Designing a nanobody against the flagellar secretion chaperone FliS

This site on clostridial FliS poses a mixed chemical problem: its helices present a patch of leucine and methionine flanked by arginines and glutamates. A binder has to cover the nonpolar surface while leaving the charged groups either water or a partner. The binder here is a nanobody. Every structure and effect below comes from computer prediction, not measurement.

Target sequence: MEAVNKYLEMAVNTAPPERLLLMLYDGAINFLSRAIGAIEARDFAEANRLIIRVEEIVTELKNSLNHQYEISQHLERVYDFFLSRLFAANVAKDTEVLREVQQHLRELREAWAGIVSQRAGVSFPPSFKGPEV

Starting nanobody: QVQLQESGGGLVQAGGSLRLSCAASGTISSYFAAGWYRQAPGKEREFVATINVFDLTDYADSVKGRFTISRDNAKNTVYLQMNSLKPEDTAVYYCAVFGRRGSGDTYWGQGTQVTVSS

Co-folded model of the target and the binder:
Amino acid sequence: MEAVNKYLEMAVNTAPPERLLLMLYDGAINFLSRAIGAIEARDFAEANRLIIRVEEIVTELKNSLNHQYEISQHLERVYDFFLSRLFAANVAKDTEVLREVQQHLRELREAWAGIVSQRAGVSFPPSFKGPEV
Amino acid sequence: QVQLQESGGGLVQAGGSLRLSCAASGTISSYFAAGWYRQAPGKEREFVATINVFDLTDYADSVKGRFTISRDNAKNTVYLQMNSLKPEDTAVYYCAVFGRRGSGDTYWGQGTQVTVSS
Repeated sequence: MEAVNKYLEMAVNTAPPERLLLMLYDGAINFLSRAIGAIEARDFAEANRLIIRVEEIVTELKNSLNHQYEISQHLERVYDFFLSRLFAANVAKDTEVLREVQQHLRELREAWAGIVSQRAGVSFPPSFKGPEV
Repeated sequence: QVQLQESGGGLVQAGGSLRLSCAASGTISSYFAAGWYRQAPGKEREFVATINVFDLTDYADSVKGRFTISRDNAKNTVYLQMNSLKPEDTAVYYCAVFGRRGSGDTYWGQGTQVTVSS
């Protein structure tokens, strides 16, 4: 909890404007919603395109990690887990797995947004645990 | 290193339009996002618009629906189309590019003046 909050606070301080990070999460969440809809409409070509776009965004999040901080190793494992689940979900066209990844991204997004909006001394949301990896 | 040069500023009547350009030197794939910021006399520099490598965009509330950011990777250029201009949009407009988080740097252009008259 405290180590994750510390990393997020320092990441915000060393990054471009905080909206750039939130844009990545919001984009991935939106593309997942659209991919789920595409699967339900049996538009598998569009679903594939959208899921690949999400994988590219998660890869960017992973490649942006600042490994000066110990928590970055944990976040890297979380992002690798997402990439593995996204690949499997794309092969199987499994909307439940896509919804699971999307929910984890929402939790991370809210954690970042909480730190940004509450830079005057606020903690990481207590409910964030990340996936088991 | 990225070097940025803005152009397209000038004087325009309220309600008019301008298109700003930001030409980048160096490798376009070396930056994560590009954006436009502005600074009016006596005020802090403020965010206007941003676009990233995934073509995701964001805008300040004050310009939503009037301004459009875009980019042309083949020309290493970022654009800001400004429509329905207001006197409140008068400022020096700066282009910026942002490196990847953690180890990336921010590079700024020299700025271009936009003046919107009544």

Numbering runs sequentially along each chain, not by an antibody scheme. At the start, binder F32, A33, T50 and F98 gather around target L20, while binder D58 and R100 form salt bridges with target R19 and E60, respectively.

Trial 1. F54Y+G102S changes two binder loops. F54 in CDR2 rests against target L24, R53, E56, I57 and E60, and G102 in CDR3 grazes target S64. When introduced into this binder, the pair is predicted to impair binding severely, and it is dropped. No reliable pose emerges, so contacts cannot show which added hydroxyl group matters.

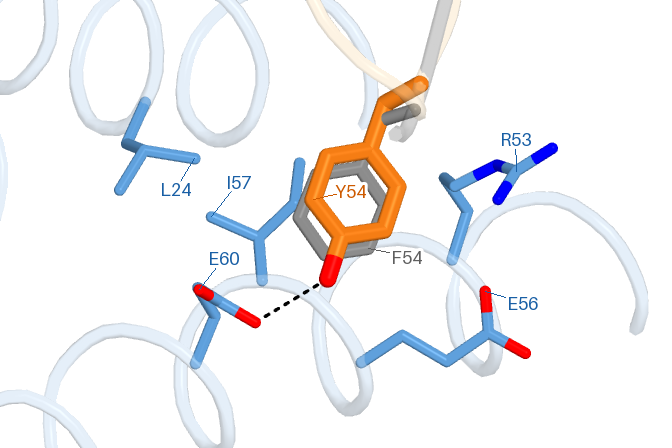
F54Y near target L24, R53, E56, I57 and E60, with the old side chain gray, the new one orange and target residues blue. Only one of the repeated predictions is pictured each time, with dashes for its possible hydrogen bonds; the text follows the consensus of the predictions, so the two can differ.

Trial 2. In N52V+D58E+R100N, binder N52 skims target M23 and L24, D58 pairs with target R19 and touches M23, and R100 pairs with target E60. Note on this set: predicted affinity falls sharply, and it is set aside. The pose is uncertain. Removing the charge from one salt bridge while lengthening a partner in the other is a plausible cause, but no mutation is isolated.

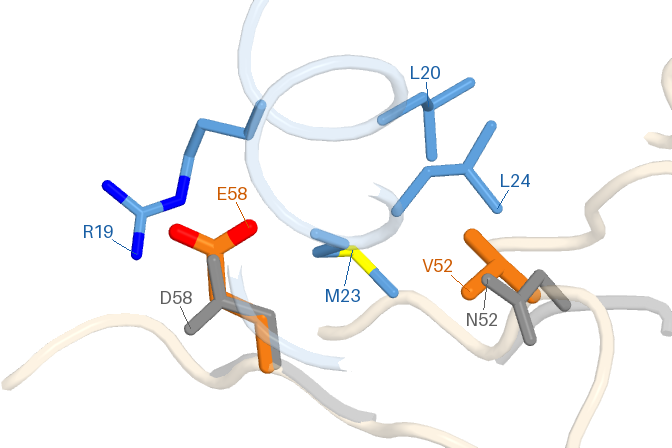
D58E and N52V, laid onto the earlier pose, with target R19, L20, M23 and L24.

Trial 3. F54N puts a small amide in place of the binder ring lying across target L24, R53, E56, I57 and E60. If it is introduced, binding is expected to stay about the same, so the starting design stands. In a different pose, N54 hydrogen-bonds to target N30 and the G27 backbone and touches F31. These polar contacts may offset the lost aromatic packing.

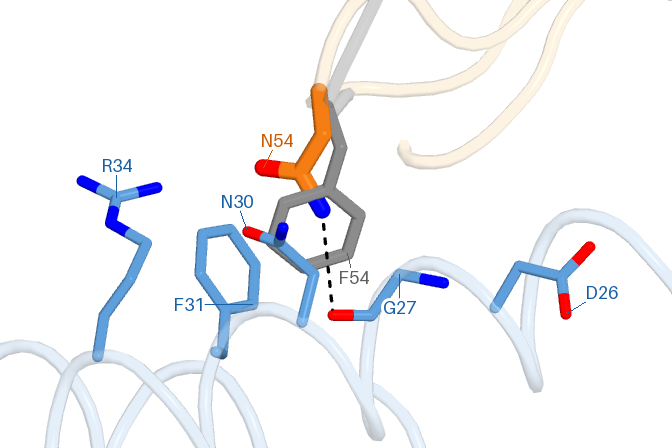
F54N, with the old binder laid onto the new pose, near target D26, G27, N30, F31 and R34.

Trial 4. F54Y+L56Q makes CDR2 more polar, where F54 covers the area around target L24 and I57 and L56 meets target M23, G27 and F31. The binder with this pair should, by prediction, bind less avidly than the best design so far, and it is not kept. Its placement is too uncertain to explain the loss.

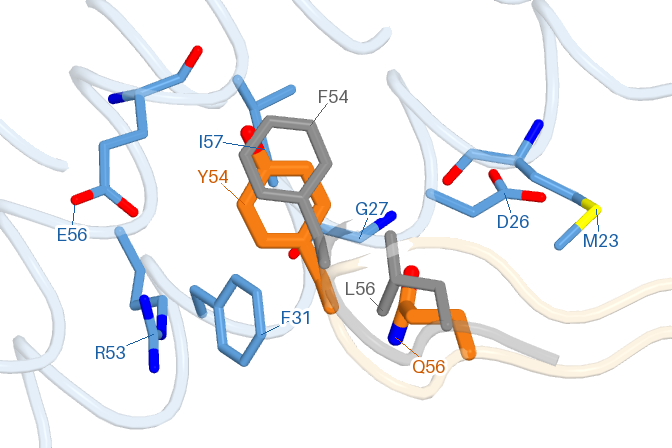
F54Y and L56Q with target M23, G27, F31, R53, E56 and I57.

Trial 5. G102Y adds a large ring where the binder's glycine only brushes target S64. When introduced, it has essentially no computed effect on binding and is not adopted. The pose shifts and Y102 lies against target N66, suggesting that this edge has room for bulk.

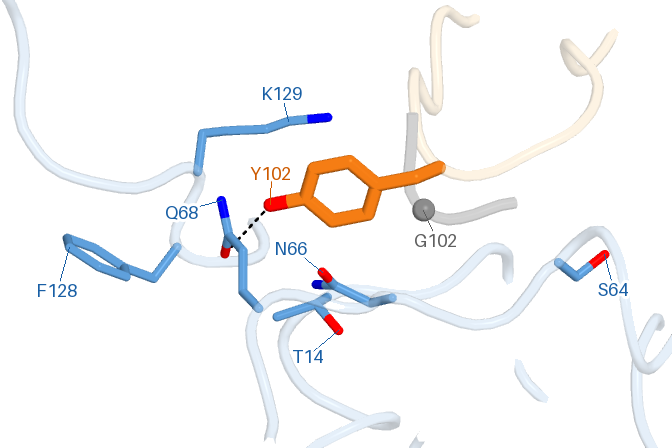
G102Y with target T14, S64, N66, Q68, F128 and K129.

Trial 6. F32L+R100V alters two binder residues that meet target E60: F32 in CDR1, which also contacts target L20 and L24, and the salt-bridging R100. Note on this pair: modelled affinity weakens greatly, and the starting design stays. There is no dependable pose. Both variants lacking R100 fare badly, which hints that its charge matters, though neither changes it alone.

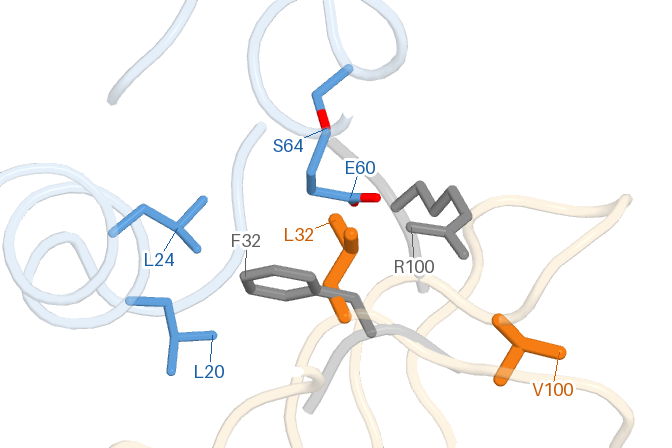
F32L and R100V, laid onto the earlier pose, with target L20, L24, E60 and S64.

Trial 7. F54Y+T57Y modifies the binder ring over target L24 and I57, along with a CDR2 threonine that scarcely reaches target M23. If the two are introduced, binding is predicted to weaken, so they are discarded. Without a trustworthy pose, the cause stays open.

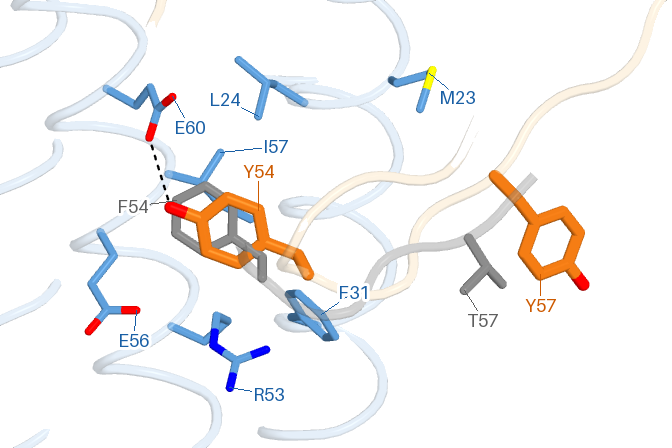
F54Y and T57Y with target M23, L24, F31, R53, E56, I57 and E60.

Trial 8. A33Y+R101Y replaces binder A33, which sits on target L20, and R101, which leans on target A15 and S64. This binder is expected to bind about as avidly as the best design so far, which is retained. In a shifted pose, Y33 still meets L20, while Y101 contacts target P16 and P17 and hydrogen-bonds to S64. Binder R45 and W108 reach target P131, but binder F32, T50 and F98 all leave L20. Gains at the rim may balance losses at the centre.

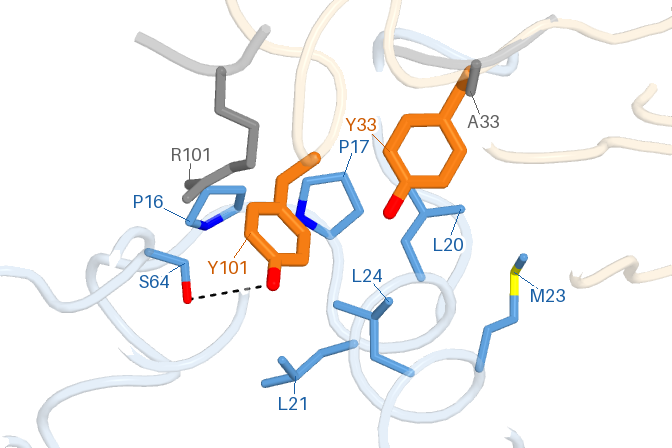
R101Y and A33Y, with the old binder laid onto the new pose, near target P16, P17, L20 and S64.

Trial 9. F32L+L56Q+G102S changes binder F32, on target L20, L24 and E60; L56, on target M23, G27 and F31; and G102, beside target S64. When introduced together, they improve predicted binding, and all are carried forward. The pose shifts: L32 contacts target P16, L24 and E60, Q56 hydrogen-bonds to the M23 backbone, and S102 makes only glancing contacts. Glutamine may help by adding a polar anchor while still lying against M23 and G27. Each mutation has also appeared in a losing set, so the benefit seems to depend on the combination.

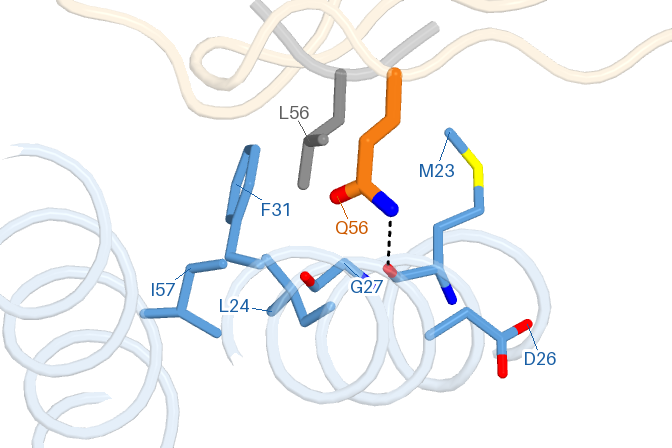
L56Q with target M23, L24, D26, G27, F31 and I57.

Trial 10. For F54Y+S102Y, binder F54 now rests on target L24, R53, E56 and I57, and S102 skims target T14, N63, S64 and L65. Note on this pair: computed affinity improves, giving a new best design so far. With another shift, Y54 keeps the ring's packing and hydrogen-bonds to target E60 and the E56 backbone, while Y102 settles against target L65 and N66. Either could contribute. Y54 features in earlier losses, so its hydroxyl may pay off only when the surrounding residues position it near partners.

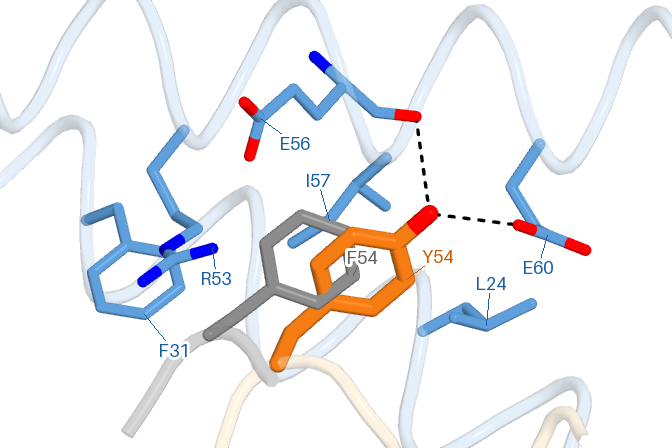
F54Y with target L24, F31, R53, E56, I57 and E60.

Trial 11. N52Y enlarges a CDR2 residue that now sits against target M23. If it is introduced, binding is expected to weaken drastically, so N52 stays. No credible pose results, but a likely explanation is that a tyrosine ring does not fit so close to the helix.

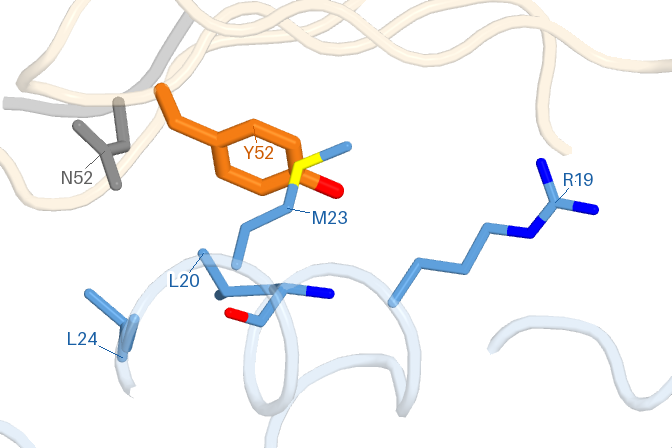
N52Y with target R19, L20, M23 and L24.

Trial 12. T106S removes a methyl group from a CDR3 residue with no consistent target contact. The mutant is predicted to bind about as avidly as the best design so far, and T106 remains. Serine makes no lasting contact either, which probably explains the indifference.

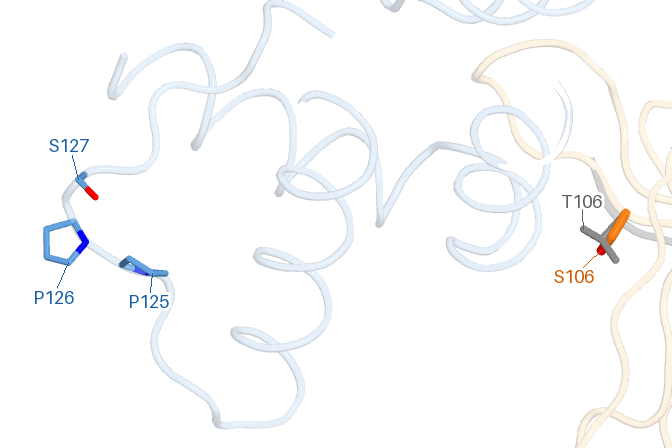
T106S with target P125, P126 and S127.

Trial 13. R101G removes a long, charged binder side chain that by now only grazes target N63 and S64. When introduced, it improves modelled binding and is kept. G101 itself hardly meets the target, but the pose shifts: binder F98 gains target P17, and binder Y102 gains S64 and a backbone-to-backbone hydrogen bond with target N63. Shedding an underused arginine for a flexible glycine may let CDR3 settle closer.

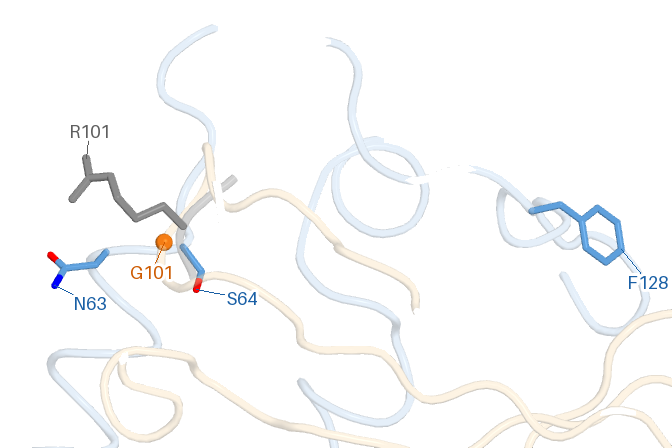
R101G with target N63, S64 and F128.

Trial 14. A33Y, this time alone, replaces the binder's methyl group on target L20 with a ring. Note on this mutation: predicted affinity drops steeply, and A33 is retained. Y33 contacts target L20 and M23 and hydrogen-bonds to the L20 backbone, but the pose moves. Binder F47 and Q56 gain contacts, while L32 loses target P16 and L20 and F98 loses target P17. The ring seems to displace its neighbours, as it may in trial 8, where a different background and R101Y could have compensated.

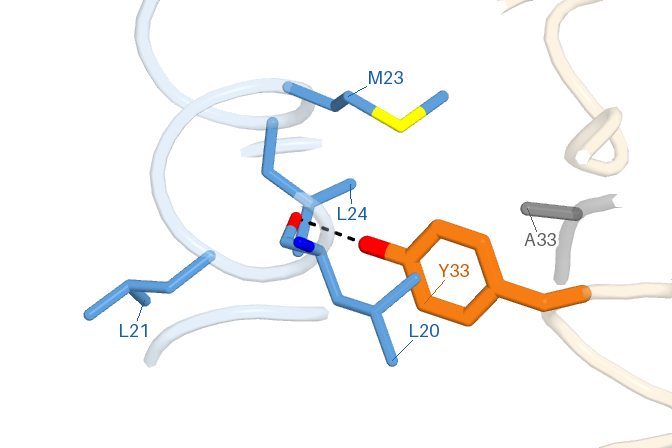
A33Y with target L20, L21, M23 and L24.

Trial 15. G99S adds a small side chain at a CDR3 position without stable target contact. This binder is expected to bind about as avidly as the best design so far, and G99 stays. S99 finds no steady partner, and binder Y102 loses target T14, S64 and its N63 hydrogen bond. These losses do not explain the unchanged outcome, and they caution against crediting that bond for trial 13.

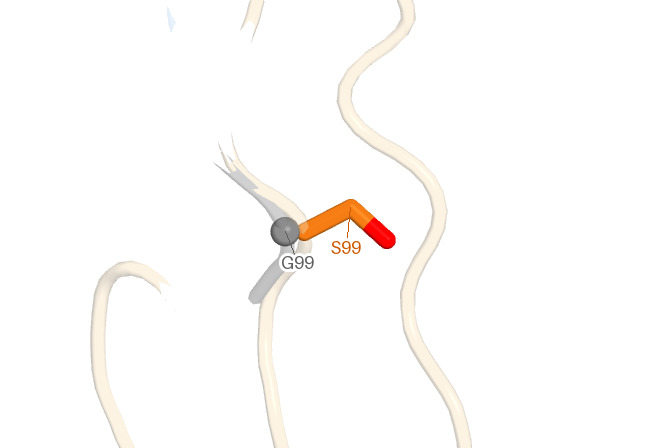
G99S, with no target residue close enough to be drawn.

The overall best design comes from trial 13 and carries F32L+F54Y+L56Q+R101G+G102Y relative to the start. Its predicted binding is far better than the starting nanobody's, with moderate confidence in the modelled interface.

Final sequence: QVQLQESGGGLVQAGGSLRLSCAASGTISSYLAAGWYRQAPGKEREFVATINVYDQTDYADSVKGRFTISRDNAKNTVYLQMNSLKPEDTAVYYCAVFGRGYSGDTYWGQGTQVTVSS

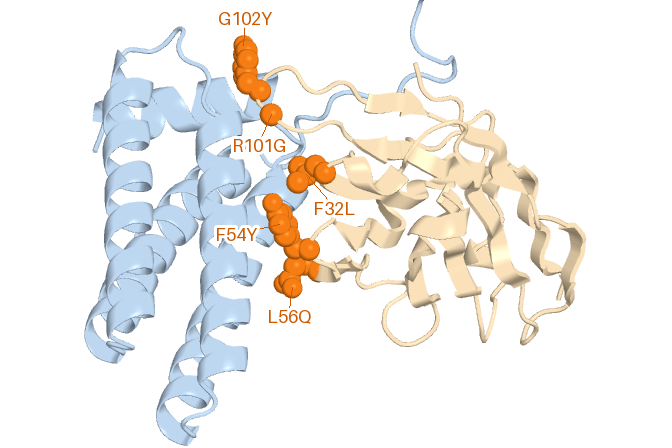
The final complex, with the target pale blue, the binder pale orange and side chains that differ from the start as orange spheres.

The predictions favor a nonpolar cover for target L20, made of binder L32, A33 and F98, with compact T50 and N52 against target M23. On either side they favor keeping complementary charges, binder D58 for target R19 and binder R100 for target E60, although neither is tested alone. In combination, they favor side chains that can both pack and hydrogen-bond: Y54 along target L24, E56, I57 and E60, Q56 beside target G27, and Y102 along target S64 to N66, preceded by glycine at binder position 101. Small changes at binder positions 99 and 106 offer little. The changes to avoid are large rings at binder positions 33 and 52, and sets of mutations that remove the charge of R100.